A binder for this site had to cover an exposed β-sheet, where aromatic and aliphatic side chains lay among lysines and glutamines, while also meeting a neighbouring helix bearing positive charges. The chemical problem was to bury nonpolar surface without leaving polar groups short of partners. The target was an Arm DNA-binding domain-containing protein from Pseudomonadota, possibly a single domain of it, and the binder was a helical minibinder of 90 residues. All structures and outcomes here were computed, and none was measured in an assay.

Target sequence: MRLTDIAVKNAKPSEKPTKISDGKGLYLLVHPNGSKYWQAAYRFDGKQKVYSIGTYPAVSLAEARTSLLEMKSLLASGIDPLQQKRL

Starting binder: DDDFEDELPDRLFLIKAVAMSVTQRLIAEGLAGAEGPGARRAARRAYELIRRAARENGLSEDEVEQVIDNVILMAGLPPAEVWRVYDAAQ

Computed backbone of the complex, before any changes:
Amino acid sequence: MRLTDIAVKNAKPSEKPTKISDGKGLYLLVHPNGSKYWQAAYRFDGKQKVYSIGTYPAVSLAEARTSLLEMKSLLASGIDPLQQKRL
Amino acid sequence: DDDFEDELPDRLFLIKAVAMSVTQRLIAEGLAGAEGPGARRAARRAYELIRRAARENGLSEDEVEQVIDNVILMAGLPPAEVWRVYDAAQ
């Protein structure tokens, strides 16, 4: 089940950090203080990793999905997105 | 193919938890969002905190890099400054 713009806006913090999946490895991490972060889980070189995309609302849901696709394009090319981001 | 359900997710959860803990400490020390001359100081402090957390949690170097990536985002730190500190320590 994919997120909507309204669901992202209205996501409420709880006592512990929570994640809300958009699918395909993209999720919204909601910190107890109310901060919202876009992250993507991916696999590279046999290891599962976490890639940071940006913060909501500076990065919209649509922009986070675009960033996920760009990350996956790098993976398809055999490039670790985390290392590419550092360049 | 991109199904992550057969992974060992507790390492990813640990990376996220460490990054959030370091970020909260940086906020408490007034270093989040640092710019200009303060950015270098904040980057050095962030790295010290990350290395301490890495030792306490048995993080690999790959995991440390993931923590750094997330702390930069969460604490609003300049990426070039933080990576320069990390790279210089290698």
């Amino acid at each position: 089940m994919r997120l909507t713009d309204i669901a992202v806006k209205n996501a409420k913090p709880s006592e512990k950090p929570t994640k809300i999946s958009d699918g395909k490895g993209l999720y919204l991490l909601v910190h107890p203080n109310g901060s919202k972060y876009w992250q993507a889980a991916y696999r590279f070189d046999g290891k599962q990793k976490v890639y940071s995309i940006g913060t909501y609302p500076a990065v919209s849901l649509a922009e986070a999905r675009t960033s996920l696709l760009e990350m996956k394009s790098l993976l398809a090319s055999g490039i670790d997105p985390l290392q590419q981001k550092r360049l | 193919d991109d199904d992550f359900e057969d992974e060992l997710p507790d390492r990813l959860f640990l990376i996220k938890a460490v990054a959030m803990s370091v970020t909260q400490r940086l906020i408490a020390e007034g270093l989040a969002g640092a710019e200009g001359p303060g950015a270098r100081r904040a980057a050095r402090r962030a790295y010290e905190l990350i290395r301490r957390a890495a030792r306490e949690n048995g993080l690999s170097e790959d995991e440390v890099e993931q923590v750094i990536d997330n702390v930069i985002l969460m604490a609003g730190l300049p990426p070039a400054e933080v990576w320069r500190v990390y790279d210089a320590a290698q």

Each step applied one or more swaps to the best binder so far, the working design, and was compared with it.

## Step 1: Q66W

Binder Q66, in helix 3, lay against target K49 and hydrogen-bonded to the backbone of target V50. Predicted binding by the Q66W variant trailed that of the working design. The variant could not be placed reliably on the target. The bulky indole probably could not reproduce the amide's fit at the strand edge.

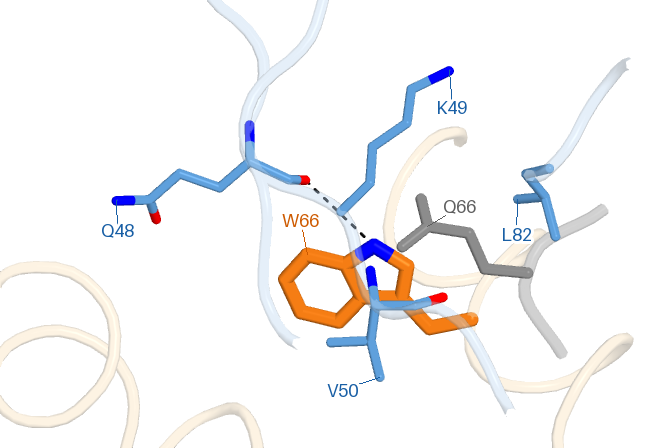
Q66W near target Q48, K49, V50 and L82, with the old side chain gray, the new one orange and target residues blue. These views use one predicted model apiece and draw its polar contacts as dashes; only those that persist from model to model count as bonds in the text.

## Step 2: F4L, M20L, D69L

Binder F4, in a loop, grazed target G25, and M20, in helix 1, rested on target P17 and H31. Binder D69, in helix 3, hydrogen-bonded to target S52, lay against L82 and formed a salt bridge with K85. Replacing all three with leucine seemed to hurt predicted binding, and the pose became uncertain. Losing the aspartate's polar bonds was a plausible cause, though the swaps were not separated.

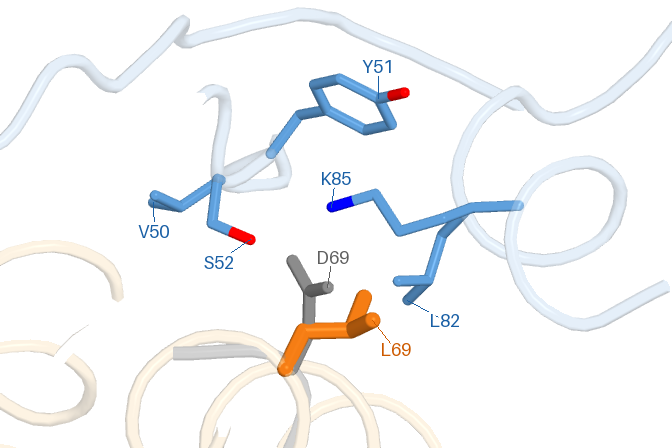
D69L, laid onto the earlier design's pose, near target V50, Y51, S52, L82 and K85.

## Step 3: E7A, K16R

Binder E7, in a loop, had no lasting contact, while K16, in helix 1, leaned on target V50. Modelled binding was essentially unaffected by E7A with K16R. The alanine brushed target Q48, and the arginine lay on target Y27 and L29. One long cation may simply have served as well as another.

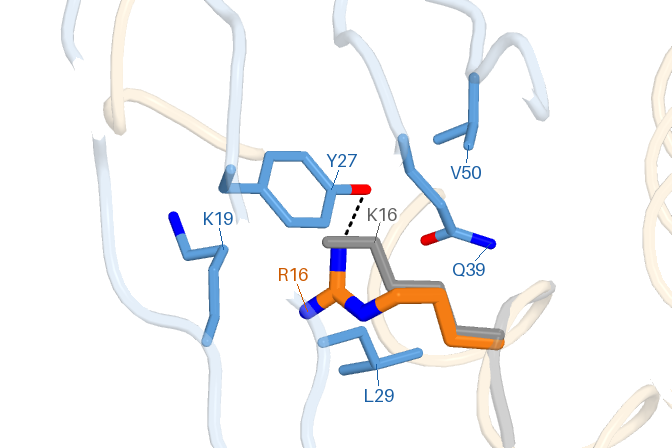
K16R near target K19, Y27, L29, Q39 and V50.

## Step 4: Q24L, D62N, E65R

Binder Q24, in helix 1, had no steady partner. In helix 3, binder D62 paired with target K47, and E65 bonded to target Q83 and R86. Predicted binding with Q24L, D62N and E65R fell behind that of the working design. No dependable pose emerged. Neutralizing one acid and reversing another probably suited this basic surface poorly.

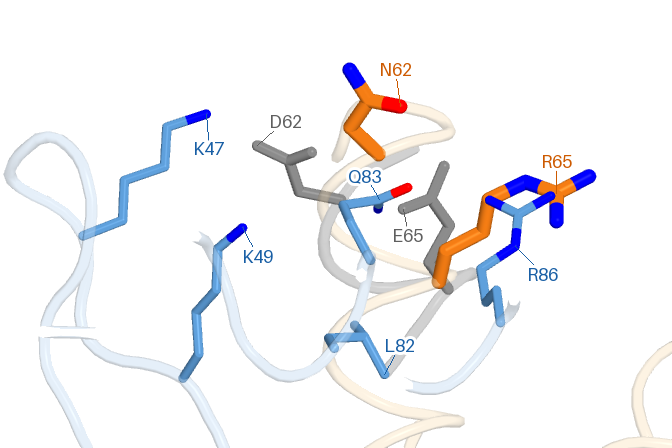
E65R and D62N, laid onto the earlier design's pose, near target K47, K49, L82, Q83 and R86.

## Step 5: L12S

Binder L12, in helix 1, covered target Q48, K49 and V50. L12S appeared to weaken computed binding and left the binder's placement unresolved. Serine was likely too small and polar to shield that stretch of strand.

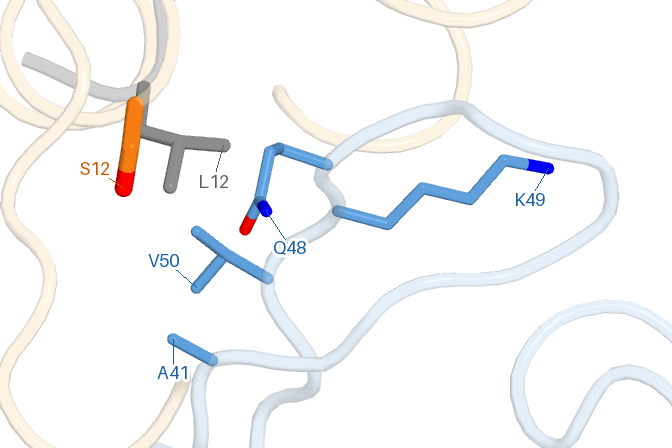
L12S near target A41, Q48, K49 and V50.

## Step 6: E7I

E7I put a branched hydrocarbon in place of the binder's loop glutamate, which had no regular partner. Predicted binding was diminished by it, and the pose was unreliable. The contacts did not explain this, particularly as alanine had been tolerated there alongside K16R.

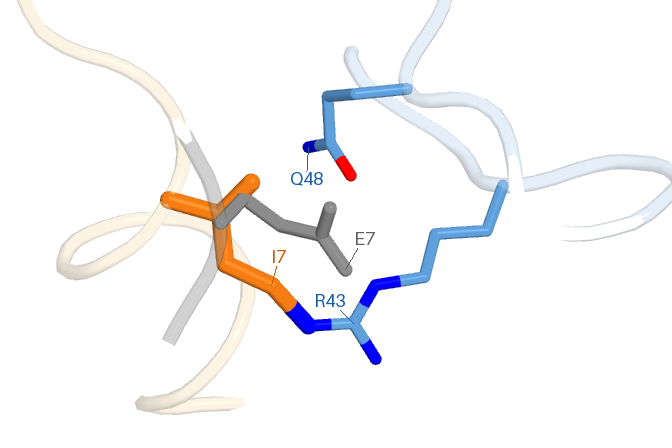
E7I near target R43 and Q48.

## Step 7: M20N, M74P, D87I

Binder M20 touched target P17 and H31, M74 in helix 3 touched target Y37, and D87 in helix 4 paired with target R86. With M20N, M74P and D87I, modelled binding trailed that of the working design. No pose could be trusted. Proline may have distorted the helix, and isoleucine could not keep the salt bridge, but no single swap could be blamed.

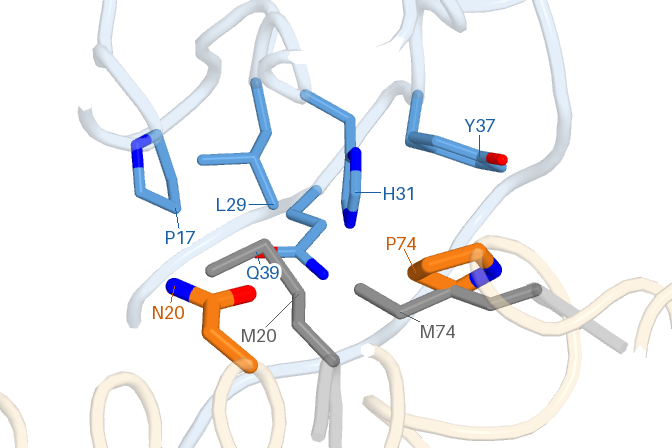
M20N and M74P near target P17, L29, H31, Y37 and Q39.

## Step 8: K16A, M20N, L73D

Binder K16 met target V50, and M20 met target P17 and H31. Binder L73, in helix 3, spread over target Y37, S52, G54 and T55. Together, K16A, M20N and L73D seemed neutral for predicted binding.

The alanine skimmed target L29 and Q39, the asparagine lay on target H31 and Y37, and the aspartate formed a salt bridge with target K85. Binder I15 also reached target V50. These gains may have offset the lost leucine packing.

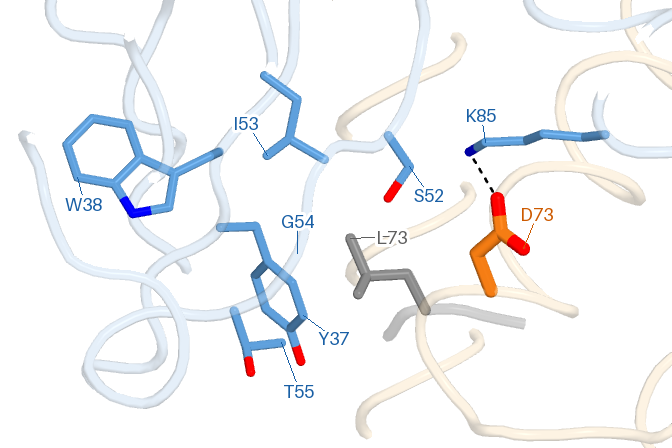
L73D near target Y37, S52, G54, T55 and K85.

## Step 9: K16Q, L73F

K16Q removed the binder's charge beside target V50, while L73F enlarged the residue covering target Y37, S52, G54 and T55. Computed binding was about unchanged. However, the pose was uncertain, so this was weak evidence that either side chain fitted.

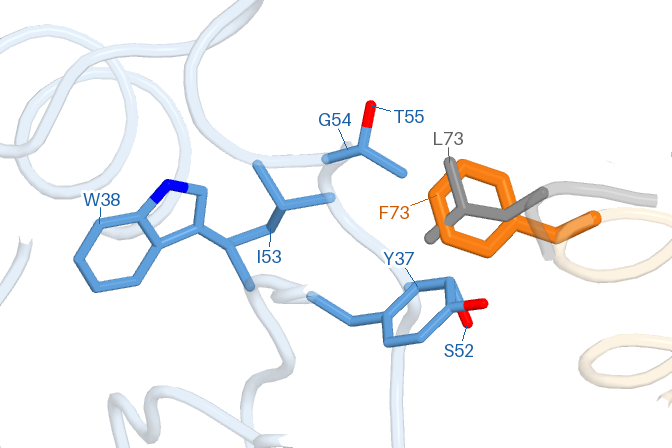
L73F near target Y37, S52, G54 and T55.

## Step 10: E65K, Q66R

Binder E65 bonded to target Q83 and R86, and Q66 held the strand at target K49 and V50. Predicted binding by the E65K, Q66R variant fell short of the working design's. Its placement was unsettled, plausibly because the added cations faced target K49 and R86.

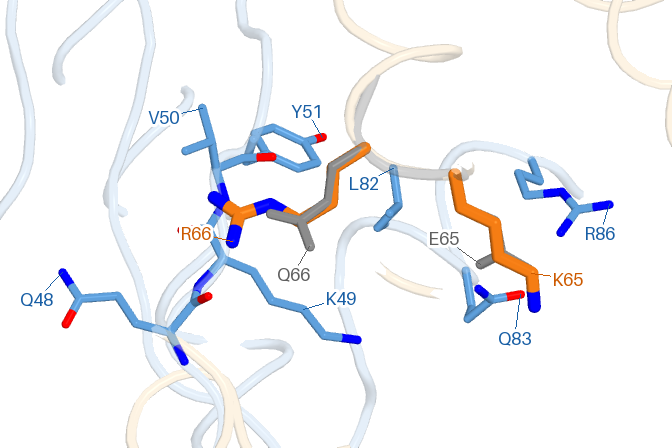
Q66R and E65K, laid onto the earlier design's pose, near target Q48, K49, V50, Q83 and R86.

## Step 11: K16M

Binder K16 still rested on target V50. K16M seemed to help predicted binding, and the variant became the working design. Methionine kept that contact and added target L29 and Q39. A long, flexible, nonpolar chain probably suited this patch, covering it without burying a charge. Arginine, alanine and glutamine had brought no gain here, though each had come with other swaps.

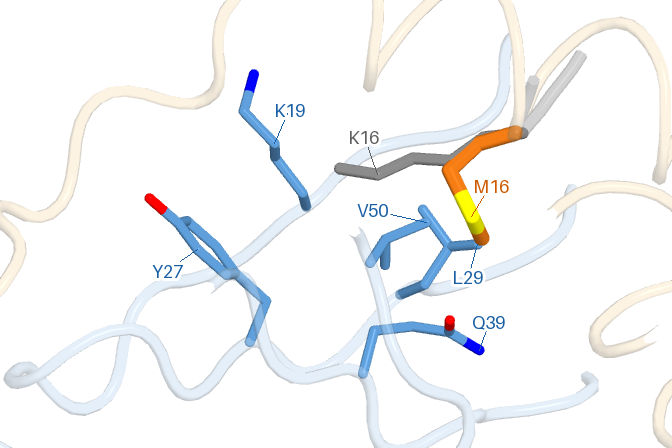
K16M near target K19, Y27, L29, Q39 and V50.

## Step 12: E7D

In the new working design, binder E7 made a backbone hydrogen bond to target Y27. Modelled binding was little affected by E7D, which was set aside. Aspartate kept the bond and added a salt bridge with target K19. An exposed ion pair on a flexible loop may have been worth little against competing water.

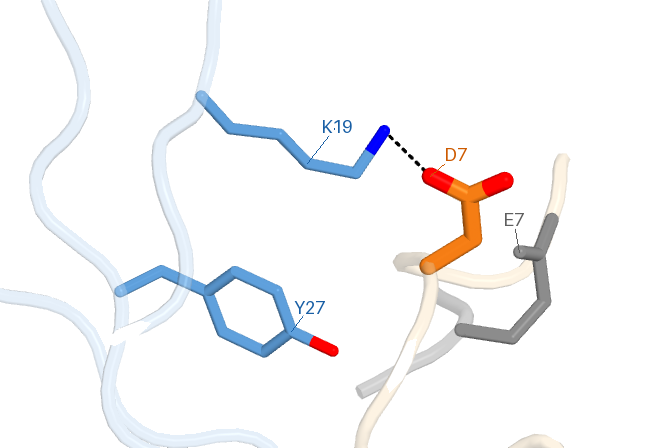
E7D near target K19 and Y27.

## Step 13: E5D, Q24D

Binder E5, in the loop, just reached target Y27, while Q24 now rested on target H31 and hydrogen-bonded to it. Predicted binding with E5D and Q24D far surpassed that of the working design, and both were carried forward.

Binder D5 made a backbone hydrogen bond to target Y27, and D24 kept the bond to target H31. Binder F13 gained packing on target K19 and I15 on target V50, which binder L12 left. Binder D62 switched from target K47 to K49. The shorter acids may have let the loop and helix 1 settle differently, but the contacts did not explain so large a gain or show which swap mattered.

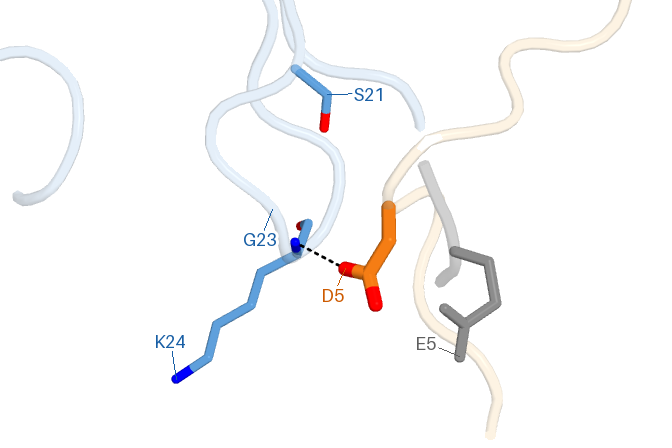
E5D near target S21, G23 and K24.

## Step 14: D5Y, E65F, Q66R

Binder D5 bonded through its backbone to target Y27, E65 bonded to target Q83, and Q66 held target K49 and V50. D5Y, E65F and Q66R together appeared to hurt computed binding severely. No credible pose remained. Removing two acids and adding a cation probably spoiled the charge match, and the added bulk may have contributed.

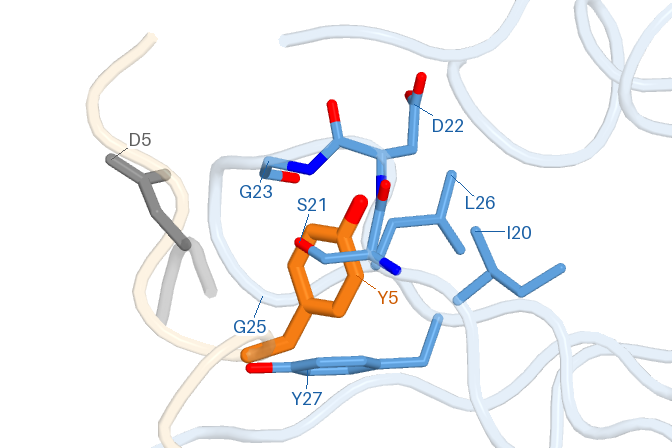
D5Y, laid onto the earlier design's pose, near target S21, D22, G23, G25 and Y27.

## Step 15: E7D, L12F, I27R

Binder E7 had its backbone bond to target Y27, L12 lay on target A41, Q48 and K49, and I27, in helix 1, had no stable contact. Predicted binding was enhanced by E7D, L12F and I27R, and all three entered the working design.

The phenylalanine spanned target K19, L29, Q39 and V50. Binder D7 only brushed target Y27, A41 and Q48, as R27 did target N33 and Y37. The loop rearranged: binder F4 left target G25, A41 and Y42, while binder L8 settled on target A41 and V50, and binder P9 on target K49. Broader coverage of the sheet by the ring was a likely reason, though L12F was not tried alone.

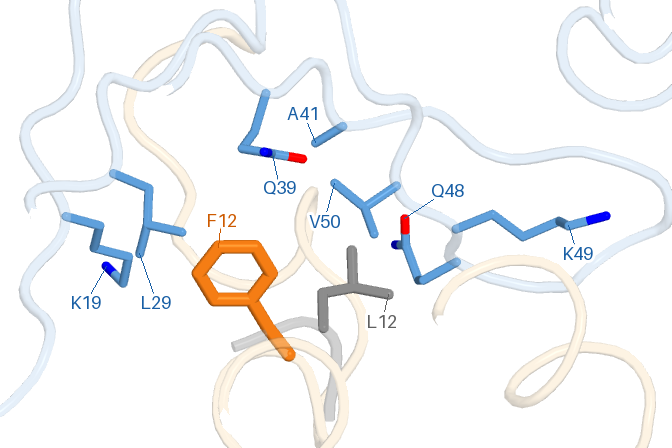
L12F near target K19, L29, Q39, A41, Q48, K49 and V50.

## Step 16: D87E

Binder D87 formed a salt bridge with target R86. Modelled binding by the D87E variant resembled that of the working design, which stayed as it was. Glutamate kept the bridge, and binder D7 gained a backbone hydrogen bond to target Q48. The flexible arginine could apparently accommodate either acid.

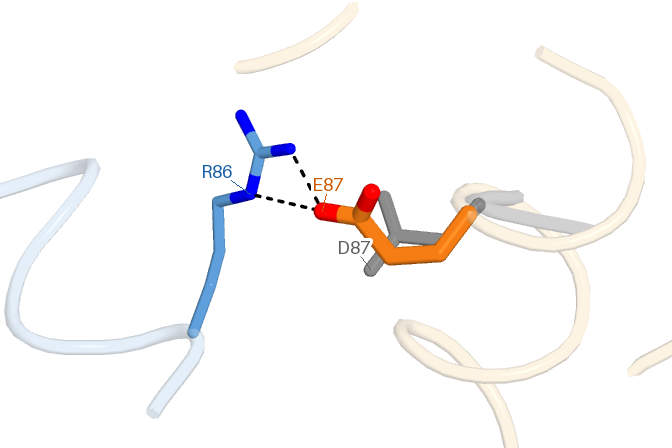
D87E beside target R86.

## Step 17: F12L, M16Y

Binder F12 covered target K19, L29, Q39 and V50, with M16 alongside on target L29 and Q39. F12L with M16Y seemed to hurt predicted binding.

The leucine returned to target Q48, K49 and V50, while the tyrosine took target L29, Q39 and V50. Binder L8 lost target A41 and V50, binder P9 lost target Q48, and binder F4 moved onto target A41, Y42 and Q48. This suggested that a ring at position 16 could not stand in for one at 12, although either swap might have caused the decline.

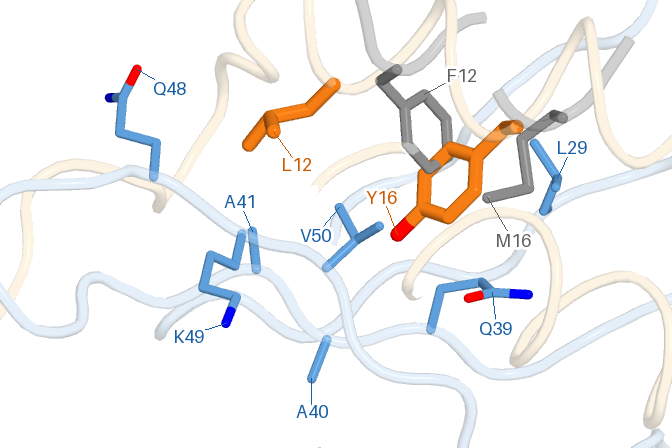
F12L and M16Y near target L29, Q39, A41, Q48, K49 and V50.

## Step 18: D69W

Binder D69 hydrogen-bonded to both the backbone and side chain of target S52, lay against L82 and paired with K85. Computed binding was greatly diminished by D69W. Tryptophan rested on target L82, K85 and R86 but kept none of the polar bonds. Farther away, binder L8, P9 and F13 lost target V50, K49 and T18, respectively. The aspartate had probably anchored the whole pose, consistent with the decline in the variant containing D69L.

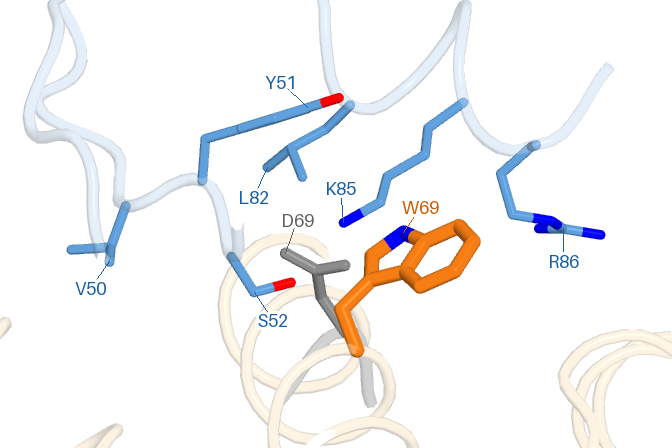
D69W near target V50, Y51, S52, L82, K85 and R86.

## The resulting design

The best design came from step 15 and carried E5D, E7D, L12F, K16M, Q24D and I27R. Its predicted binding was far better than the starting binder's, and its interface was modelled with confidence.

Final binder: DDDFDDDLPDRFFLIMAVAMSVTDRLRAEGLAGAEGPGARRAARRAYELIRRAARENGLSEDEVEQVIDNVILMAGLPPAEVWRVYDAAQ

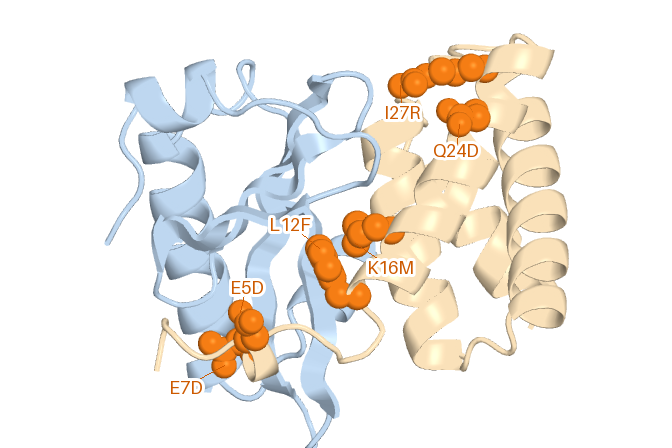
The whole final complex, with the target pale blue, the binder pale orange and side chains that differ from the start as orange spheres.

## What the target wanted

On the sheet, the predictions favored nonpolar cover around target L29, Q39 and V50: methionine at binder position 16 and, less directly shown, phenylalanine at 12. Binder L8, P9, F13 and M20 extended that cover, and L73 and M74 rested on target Y37. The short acids at binder positions 5 and 24 were worth keeping as a pair.

Along helix 3, the predictions favored aspartate at binder position 69, linking target S52 and K85, and glutamine at 66 for the backbone of target V50. Binder N70 bonded to target Q39 but was never varied. Acids at binder positions 62 and 65 faced target K47 and R86, and either acid served at 87, beside binder W83 and Y86 on the same arginine.

The predictions argued against tryptophan at binder position 66 or 69, serine at 12 and isoleucine at 7. They also disfavored cations at 65 and 66, though those were tried only in combination with other swaps.